Designing a minibinder against a Mycolicibacterium STAS domain-containing protein

The target is a STAS domain-containing protein from Mycolicibacterium.

Target sequence: MRSSIILVTVTGEVDAANALTLSSYVENEMETTSRLIVDLRSLEFFGTQGFSILHRINVMCSRFAVNWVLLAGTEADRVLHICDPDGGLPVADTMEDAIAAVTRPPRNHLRLVPD

Starting binder sequence: SNKKYYVTIIIPINFSKKDKIPDGMILVLEQEVDLNDPDITIDDLKKAFKKEEKELFKKYKIPKKLQKKIEKQVEDVLKKVKLDELKKFLN

Computed backbone of the complex, before any changes:
């Protein structure tokens, strides 16, 4: 079992030109970690194609049993409002909440929930 | 506890304007942090990232104008890194 904890902070601009490269890097990191915090609060721009990155991260974290959470910030929140209105992605509001989220046991061991 | 902790800063870079570097690159800076060390400080982390910046700027021949922007972005990100909160992972 991987026990590494990775805080990935992205700054600058995420758009169609660099989104795939970013996604590929984060996916490779999942093979070596069990806990991941993706912090997008410092982004200057996050295009709507960036949502496919977040969705892909969510799928791969489930596949590799990685506890992960997103700190969205203003730019990513705008995209999430459009693309994830039902809140399917694990989002935290503060770094403290994000840390707590990735260090807790999965909630499914607290109740019998099909999923 | 010998758990490894990483602080990774990713900077998407658009060099397509006047540079010959292909569009779509990201610059990745990553530092392993021993959160079990009660004496480790944010200044230690800043020094490590500064050293890594210099190495990457030389390796990828980053133009000096962009170096200044990246240094500012890294510094601004590091102001948000709260090592005390990260150390709580050990509880």
């Amino acid at each position: 079992m991987r026990s590494s904890i990775i805080l990935v902070t992205v700054t600058g601009e995420v758009d169609a030109a660099n989104a795939l490269t970013l996604s590929s890097y984060v996916e490779n990191e999942m093979e070596t970690t069990s806990r991941l915090i993706v912090d997008l609060r410092s982004l200057e721009f996050f295009g709507t194609q960036g949502f496919s990155i977040l969705h892909r991260i969510n799928v791969m974290c489930s596949r590799f049993a990685v506890n992960w959470v997103l700190l969205a910030g203003t730019e990513a929140d705008r995209v999430l409002h459009i693309c994830d209105p039902d809140g399917g992605l694990p989002v935290a509001d503060t770094m403290e909440d994000a840390i707590a989220a990735v260090t807790r046991p999965p909630r499914n061991h607290l109740r019998l929930v099909p999923d | 506890s010998n758990k490894k902790y990483y602080v990774t800063i990713i900077i998407p870079i658009n060099f397509s304007k006047k540079d010959k570097i292909p569009d779509g690159m990201i610059l990745v800076l990553e530092q392993e942090v021993d959160l079990n060390d009660p004496d480790i400080t944010i200044d230690d982390l800043k020094k490590a990232f500064k050293k890594e910046e210099k190495e990457l700027f030389k390796k990828y021949k980053i133009p000096k104008k962009l170096q200044k922007k990246i240094e500012k972005q890294v510094e601004d990100v590091l102001k948000k890194v709260k090592l005390d909160e990260l150390k709580k992972f050990l509880n």

Every structure and binding change here is a computer prediction, not an experimental observation.

1. What happens with methionine in place of the binder's Ile9 and lysine in place of its Glu85? Ile9 grazes the target's Thr9 and Thr11, while Glu85 rests against the target's Glu96, a like charge. The predicted effect is negative, and the starting design remains the parent sequence. Opposite charges might seem an easy improvement, but this mutant cannot be placed reliably on the target, so there are no contacts to explain the loss.

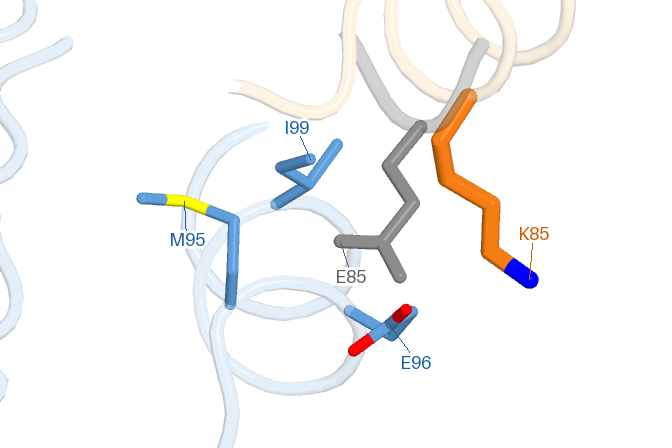
Lysine in place of Glu85 near the target's Met95, Glu96 and Ile99, with the old side chain gray, the new one orange and target residues blue. In every panel, a dashed line is a polar contact in that particular model; the text goes by what most predictions agree on, which may be fewer bonds.

2. How does glutamate fare in place of Lys3, a binder loop residue close to the target's positively charged Arg35? It brings a large predicted gain, and this mutant becomes the parent sequence. Glu3 forms a salt bridge with Arg35. Relief from charge repulsion is a likely cause, though this comparison cannot tell how much the bridge itself adds.

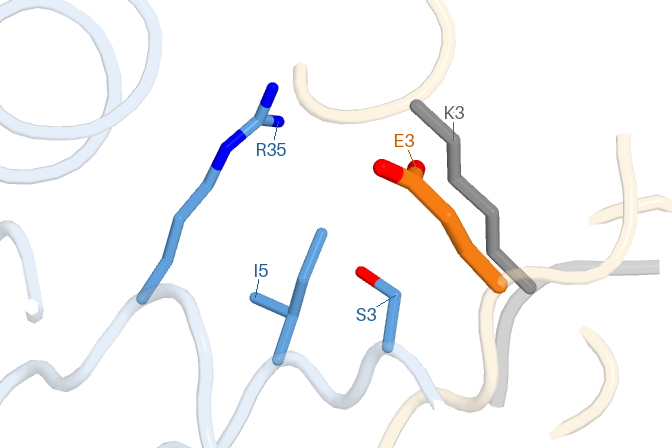
Glutamate in place of Lys3, with the target's Ser3, Ile5 and Arg35.

3. What about alanine in place of Ile10, proline in place of Asp23 and alanine in place of Val77? The binder's Ile10 pairs its backbone with the target's Thr9 and Thr11 and nestles among target residues Val8, Val10, Leu22 and Tyr25. Asp23 brushes the target's Ala17, and Val77 leans on those two threonines. The predicted loss is large. Ala10 keeps the backbone hydrogen bonds but loses the side-chain packing, while Pro23 and Ala77 hardly reach the target. Lost nonpolar contact is the probable cost.

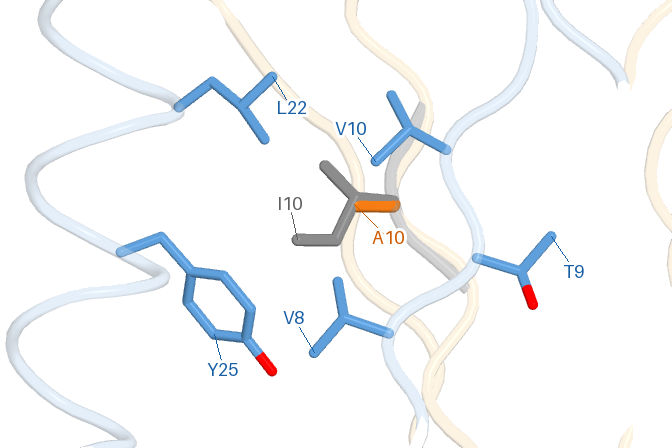
Alanine in place of Ile10, with the target's Val8, Val10, Leu22 and Tyr25.

4. What follows from valine in place of both Thr8 and Ile10, with glutamate in place of Asp23? The binder's Thr8 pairs with the target's Leu7 and Thr9 and touches its Val8; Ile10 and Asp23 sit as before. This is a better predicted binder and the new parent sequence. Both valines keep their backbone bonds and touch the target's Tyr25, and the longer Glu23 settles against its Ala17. Valine suits a strand and a nonpolar surface, which may help, but no edit can be credited alone.

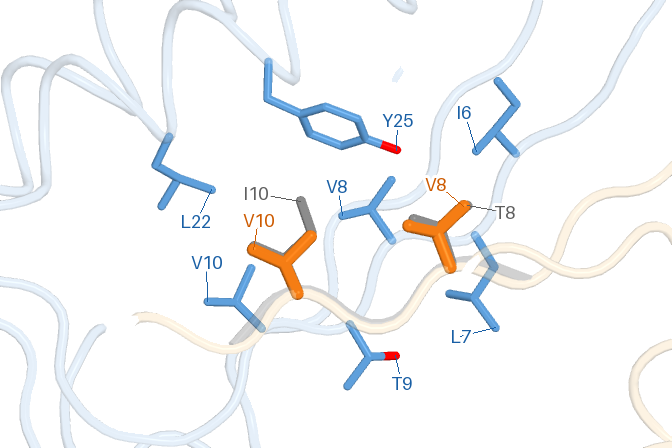
Valines in place of Thr8 and Ile10, with the target's Val8, Val10, Leu22 and Tyr25.

5. Consider phenylalanine in place of Tyr6 and arginine in place of Glu30: which way does the prediction move? The binder's Tyr6 pairs with the target's Ile5 and Leu7 and lies over its Ser4 and Ile6, while Glu30 is near the target's like-charged Glu29. The predicted effect is positive, and both edits enter the parent sequence. Phe6 keeps the same contacts, and Arg30 forms a salt bridge with Glu29. Turning repulsion into attraction is the likelier explanation, though it is not tested separately.

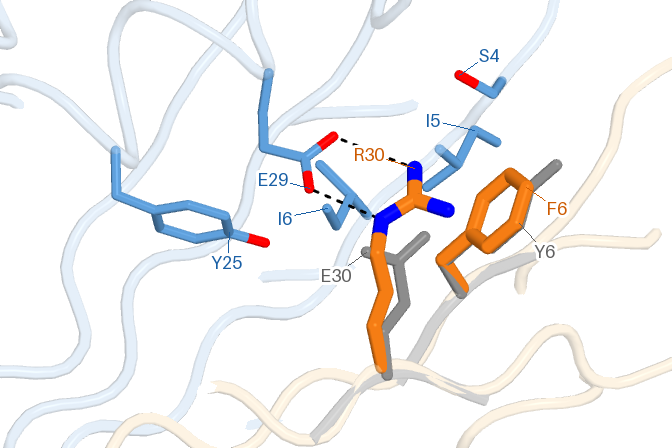
Phenylalanine in place of Tyr6 and arginine in place of Glu30, with the target's Ser4, Ile6 and Glu29.

6. What comes of valine in place of Ile11, tyrosine in place of Arg30 and glutamine in place of Phe89? Ile11 touches the target's Thr11, Arg30 bridges to its Glu29, and Phe89, on the binder's third helix, sits among the target's Ile5, Ile37, Ile99, Val102 and Thr103. A large predicted loss results. Val11 keeps its contact, but Tyr30 makes no salt bridge and Gln89 leaves the hydrophobic patch to hydrogen-bond with the target's Glu96. Either change could be costly.

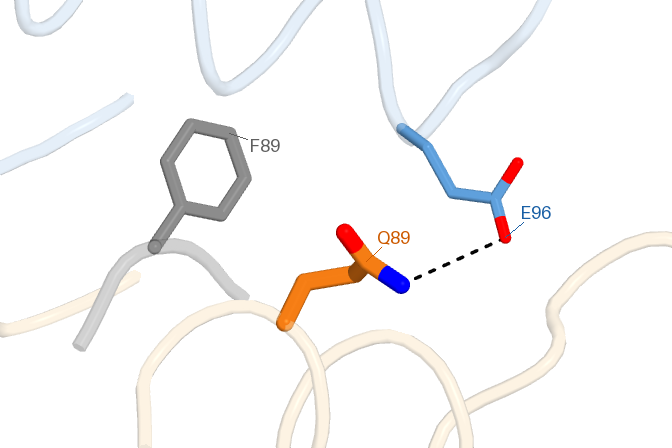
Glutamine in place of Phe89 beside the target's Glu96, with the old binder laid onto the new pose.

7. How does the binder respond to methionine in place of Lys4, tyrosine in place of Phe6 and leucine in place of Phe89? Lys4 pairs with the target's Ser3 and Ile5, Phe6 continues that pairing, and Phe89 occupies the hydrophobic patch. This mutant is a much poorer predicted binder. Met4 and Tyr6 preserve the pairing, and Met4 also reaches the target's Arg2, but Leu89 finds no stable contact. That suggests hydrophobic character alone is not enough at position 89.

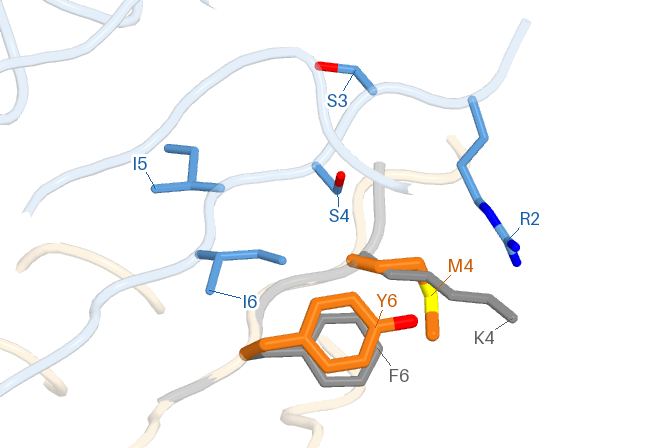
Methionine in place of Lys4 and tyrosine in place of Phe6, with target residues Arg2 through Ile6.

8. What of threonine in place of Lys4 and isoleucine in place of Val28? Lys4 binds through its backbone, and Val28, on the binder's second strand, rests on the target's Tyr25. The predicted effect is negative. Both new residues keep those contacts, but the binder's Ile26 loses the target's Tyr25 and its Gly24 loses a hydrogen bond to the target's Thr21. Extra bulk at position 28 may displace its neighbors.

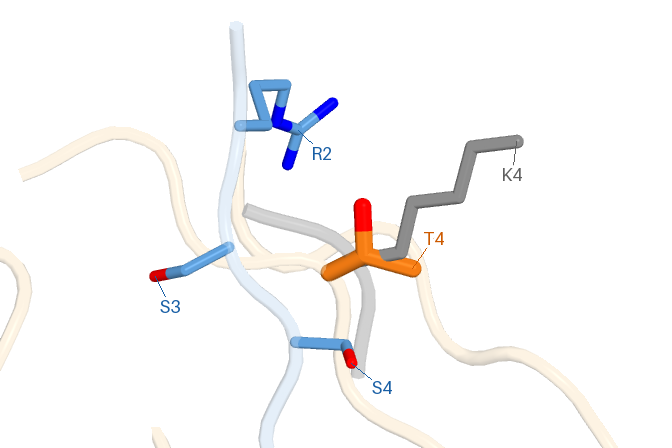
Threonine in place of Lys4, with the target's Arg2, Ser3 and Ser4.

9. And leucine alone in place of Val28, against the same target tyrosine? The result is a predicted loss. Leu28 still touches Tyr25, but the binder's Val10 no longer does, and Gly24 again loses its bond to the target's Thr21. This single edit supports the inference that a larger side chain here disturbs the surrounding fit.

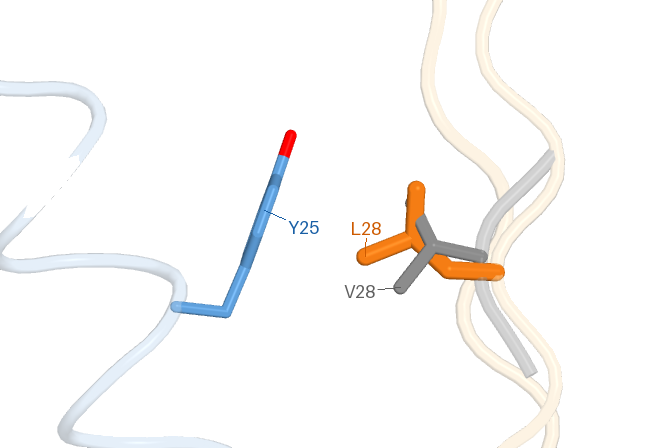
Leucine in place of Val28, with the target's Tyr25.

10. What do alanine in place of Lys4 and lysine in place of Phe89 do? The old residues provide backbone pairing and contact with the hydrophobic patch, respectively. Together the edits give a poorer predicted binder. Ala4 pairs with the target's Ile5 but not its Ser3. Lys89 bridges to the target's Glu96 and retains only Ile99 from the patch, so the new salt bridge apparently cannot repay what is lost.

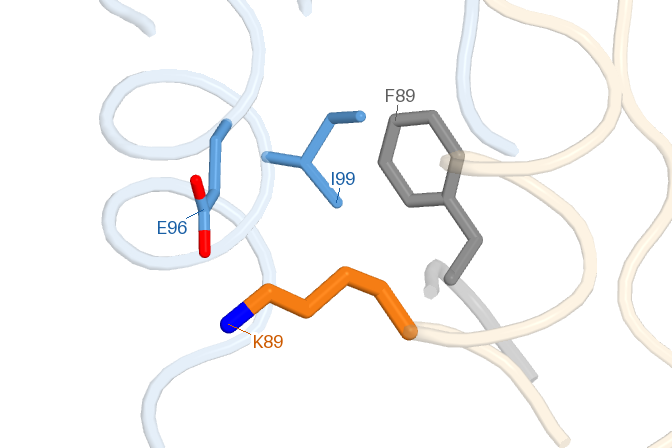
Lysine in place of Phe89 near the target's Glu96 and Ile99, with the old binder laid onto the new pose.

11. What is the effect of proline in place of Phe6 and leucine in place of Ile9? Phe6 makes backbone bonds with the target's Ile5 and Leu7, while Ile9 only skims its Thr9 and Thr11. The predicted effect is strongly negative. Leu9 gains contact with Thr9, but Pro6 loses the bond to Ile5, and the binder's Lys4 pairing and Glu3 salt bridge disappear. Proline has no backbone NH to donate, so it probably frays this end of the strand.

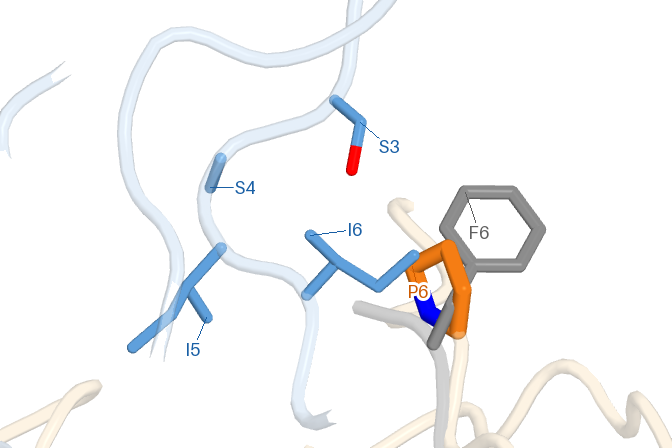
Proline in place of Phe6, with target residues Ser3 through Ile6.

12. What if proline in place of Phe6 comes with alanine in place of the binder's Val10? Phe6 pairs as before, and the valine touches the target's Val10 and Tyr25. There is a large predicted loss. The same end of the strand comes loose, which points again to proline. Ala10 keeps its backbone bonds but sheds its packing, possibly adding to the cost.

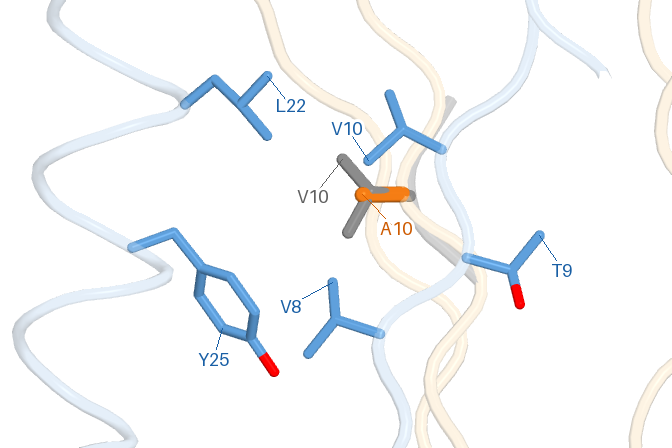
Alanine in place of the binder's Val10, with the target's Val8, Val10, Leu22 and Tyr25.

13. Where do serine in place of the binder's Val8 and alanine in place of its Val28 lead? Both valines touch the target's Tyr25, and the first also meets the target's Val8. Predicted binding is essentially unchanged, and the parent sequence stays. Ser8 keeps the strand pairing and hydrogen-bonds to Tyr25, while Ala28 still reaches that ring. Small residues seem tolerated here, although the two effects could offset each other.

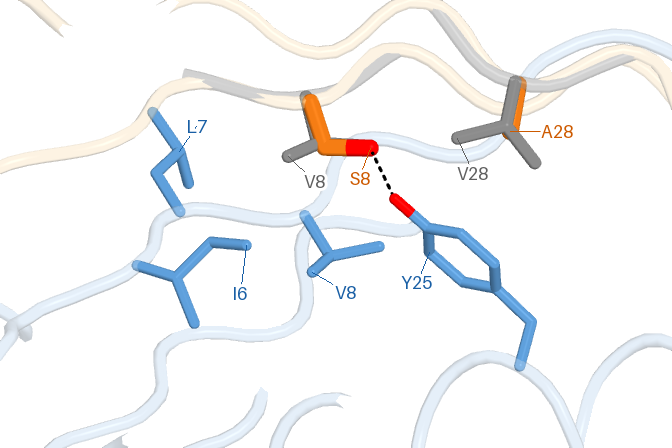
Serine in place of Val8 and alanine in place of Val28, with the target's Val8 and Tyr25.

14. How does leucine do in place of Glu3, the salt-bridge partner of the target's Arg35? The mutant is a poorer predicted binder. Leu3 lies against the target's Ser3, Ser4 and Ile5, while the binder's Phe89 loses touch with Ile5. The missing bridge could matter, but so could a bulky side chain intruding beside the hydrophobic patch.

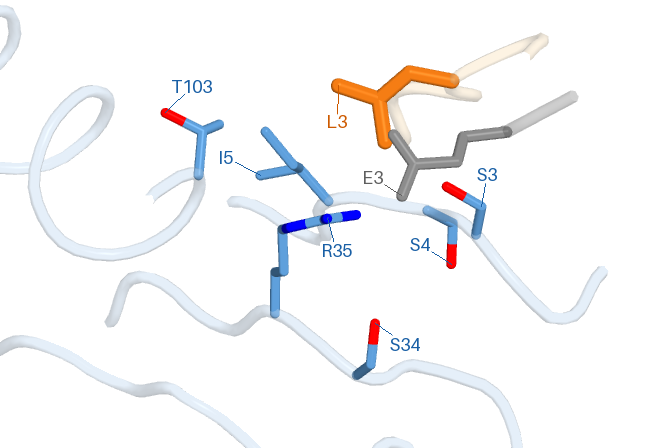
Leucine in place of Glu3, with the target's Ser3, Ser4, Ile5 and Arg35.

15. What happens with tyrosine in place of both Glu3 and Phe89, and methionine in place of Ile26? Glu3 bridges to the target's Arg35, Phe89 sits in the patch, and Ile26 touches the target's Thr21 and Tyr25. The predicted loss is large. Tyr3 reaches the target's Ile5 and Thr103, former partners of Phe89, while Tyr89 touches only its Ile99 and Ala100. Met26 leaves Tyr25. Crowding from Tyr3 or the added hydroxyl of Tyr89 may keep the ring out of the patch.

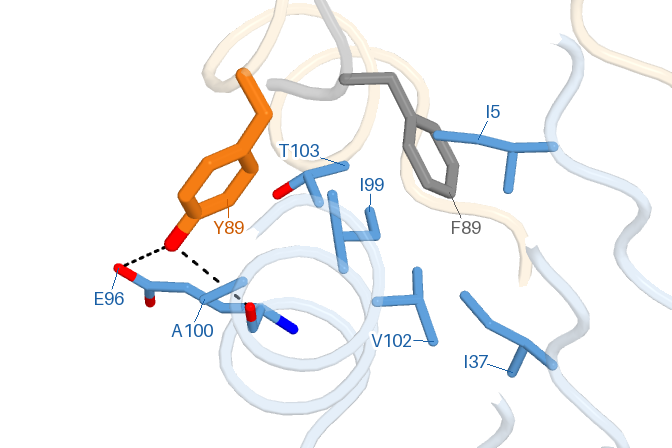
Tyrosine in place of Phe89, with the target's Ile5, Ile37, Ile99, Ala100, Val102 and Thr103.

16. What about asparagine in place of Ile26 and threonine in place of Phe89? The old side chains cover the target's Thr21 and Tyr25 and its hydrophobic patch, respectively. The predicted effect is sharply negative. Asn26 hydrogen-bonds to the backbone of Thr21, and Thr89 reaches only the target's Ile99. These smaller polar residues probably bury too little nonpolar surface.

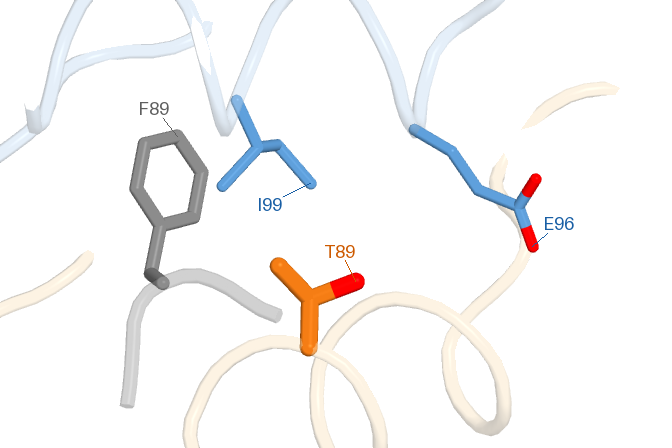
Threonine in place of Phe89 near the target's Glu96 and Ile99, with the old binder laid onto the new pose.

17. What results from methionine in place of Val10 and leucine in place of both Pro12 and Glu85? These binder residues touch, in turn, the target's Val10 and Tyr25, its Val10 and Asn18, and its Met95. This mutant shows a predicted loss. The pose shifts: Met10 takes over the pairing with the target's Leu7 and Thr9, Leu12 takes over that with Thr9 and Thr11, and Leu85 meets its Glu96 and Ile99. The strand has slid by two residues, perhaps because leucine offers the backbone NH that proline lacks, and the Glu3 salt bridge is gone.

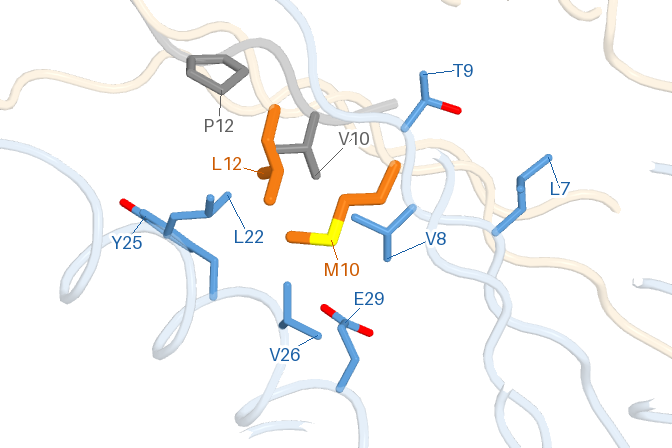
Methionine in place of Val10 and leucine in place of Pro12 near the target's Val8, Leu22 and Tyr25, with the old binder laid onto the new pose.

18. How do threonine in place of Val8, histidine in place of Ile9 and glycine in place of Ile26 fare? The binder's Val8 pairs with the target's Leu7 and Thr9, Ile9 makes only glancing contact, and Ile26 covers the target's Thr21 and Tyr25. The mutant is a far poorer predicted binder. His9 takes over that pairing and hydrogen-bonds to the target's Tyr25 and Glu29, leaving Thr8 almost detached, and Gly26 holds no lasting contact. The slipped strand and the missing side chain probably outweigh the new bonds.

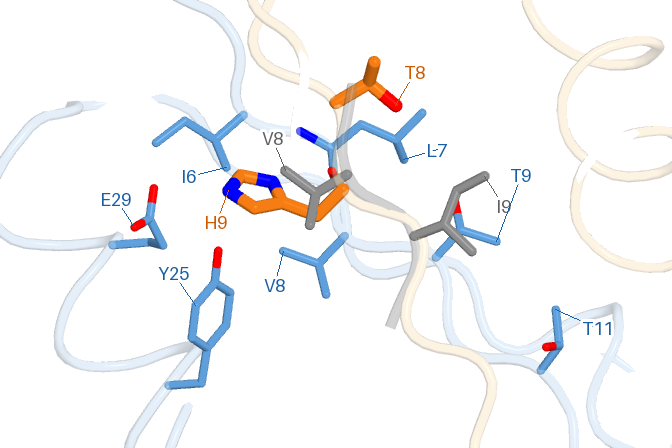
Threonine in place of Val8 and histidine in place of Ile9, with the target's Leu7, Thr9, Tyr25 and Glu29.

19. What does alanine do in place of Glu3, which bridges to the target's Arg35? The predicted effect is about neutral, and the parent sequence is kept. Ala3 just brushes the target's Ser3 and Ile5 and forms no bridge. The earlier gain therefore probably came mostly from removing lysine, and leucine's loss from its bulk.

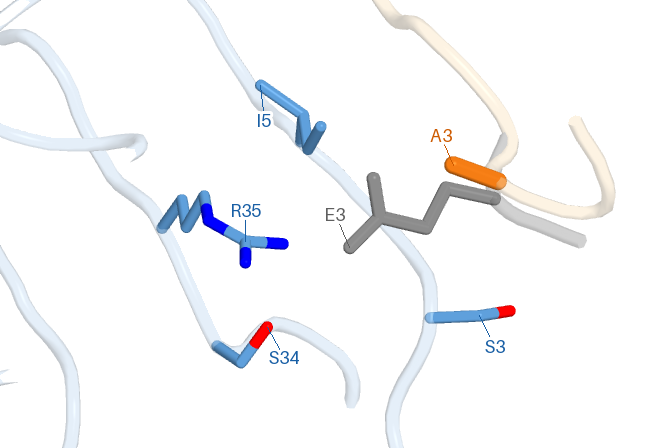
Alanine in place of Glu3, with the target's Ser3, Ile5 and Arg35.

The best design overall is mutant 5, a far better predicted binder than the start, with a confidently modelled interface. It carries Glu3, Phe6, Val8, Val10, Glu23 and Arg30.

Final binder sequence: SNEKYFVVIVIPINFSKKDKIPEGMILVLRQEVDLNDPDITIDDLKKAFKKEEKELFKKYKIPKKLQKKIEKQVEDVLKKVKLDELKKFLN

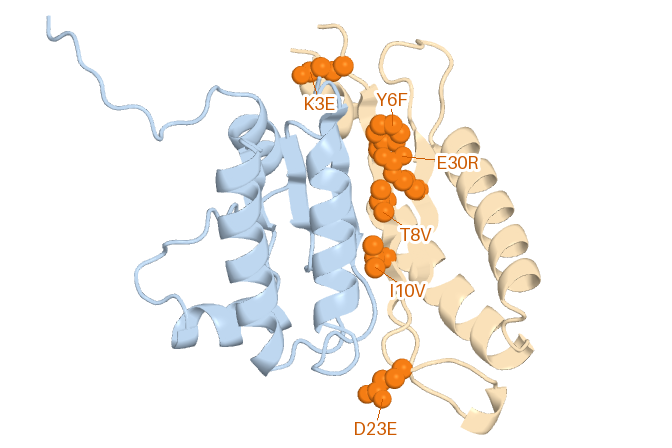
The whole final complex, with the target pale blue, the binder pale orange and side chains that differ from the start as orange spheres.

The predictions favor a binder strand whose residues 4, 6, 8 and 10 pair in register with the target's Ser3 through Thr11, with an aromatic ring at 6 and no proline there. Against the target's Tyr25 and its neighbors, they favor valine over alanine at binder position 10, isoleucine at 26, and nothing larger than valine at 28; position 8 appears to accept valine or serine. The patch around the target's Ile5, Ile37 and Ile99 seems to want phenylalanine at binder position 89: every mutant replacing it is a poorer predicted binder, although each carries other edits too.

The predictions also favor avoiding like charges. Arginine at binder position 30 suits the target's Glu29, and glutamate or alanine at position 3 suits the space beside its Arg35, where lysine and bulky nonpolar side chains are best avoided. New hydrogen bonds or salt bridges are not expected to make up for lost hydrophobic packing or a slipped strand.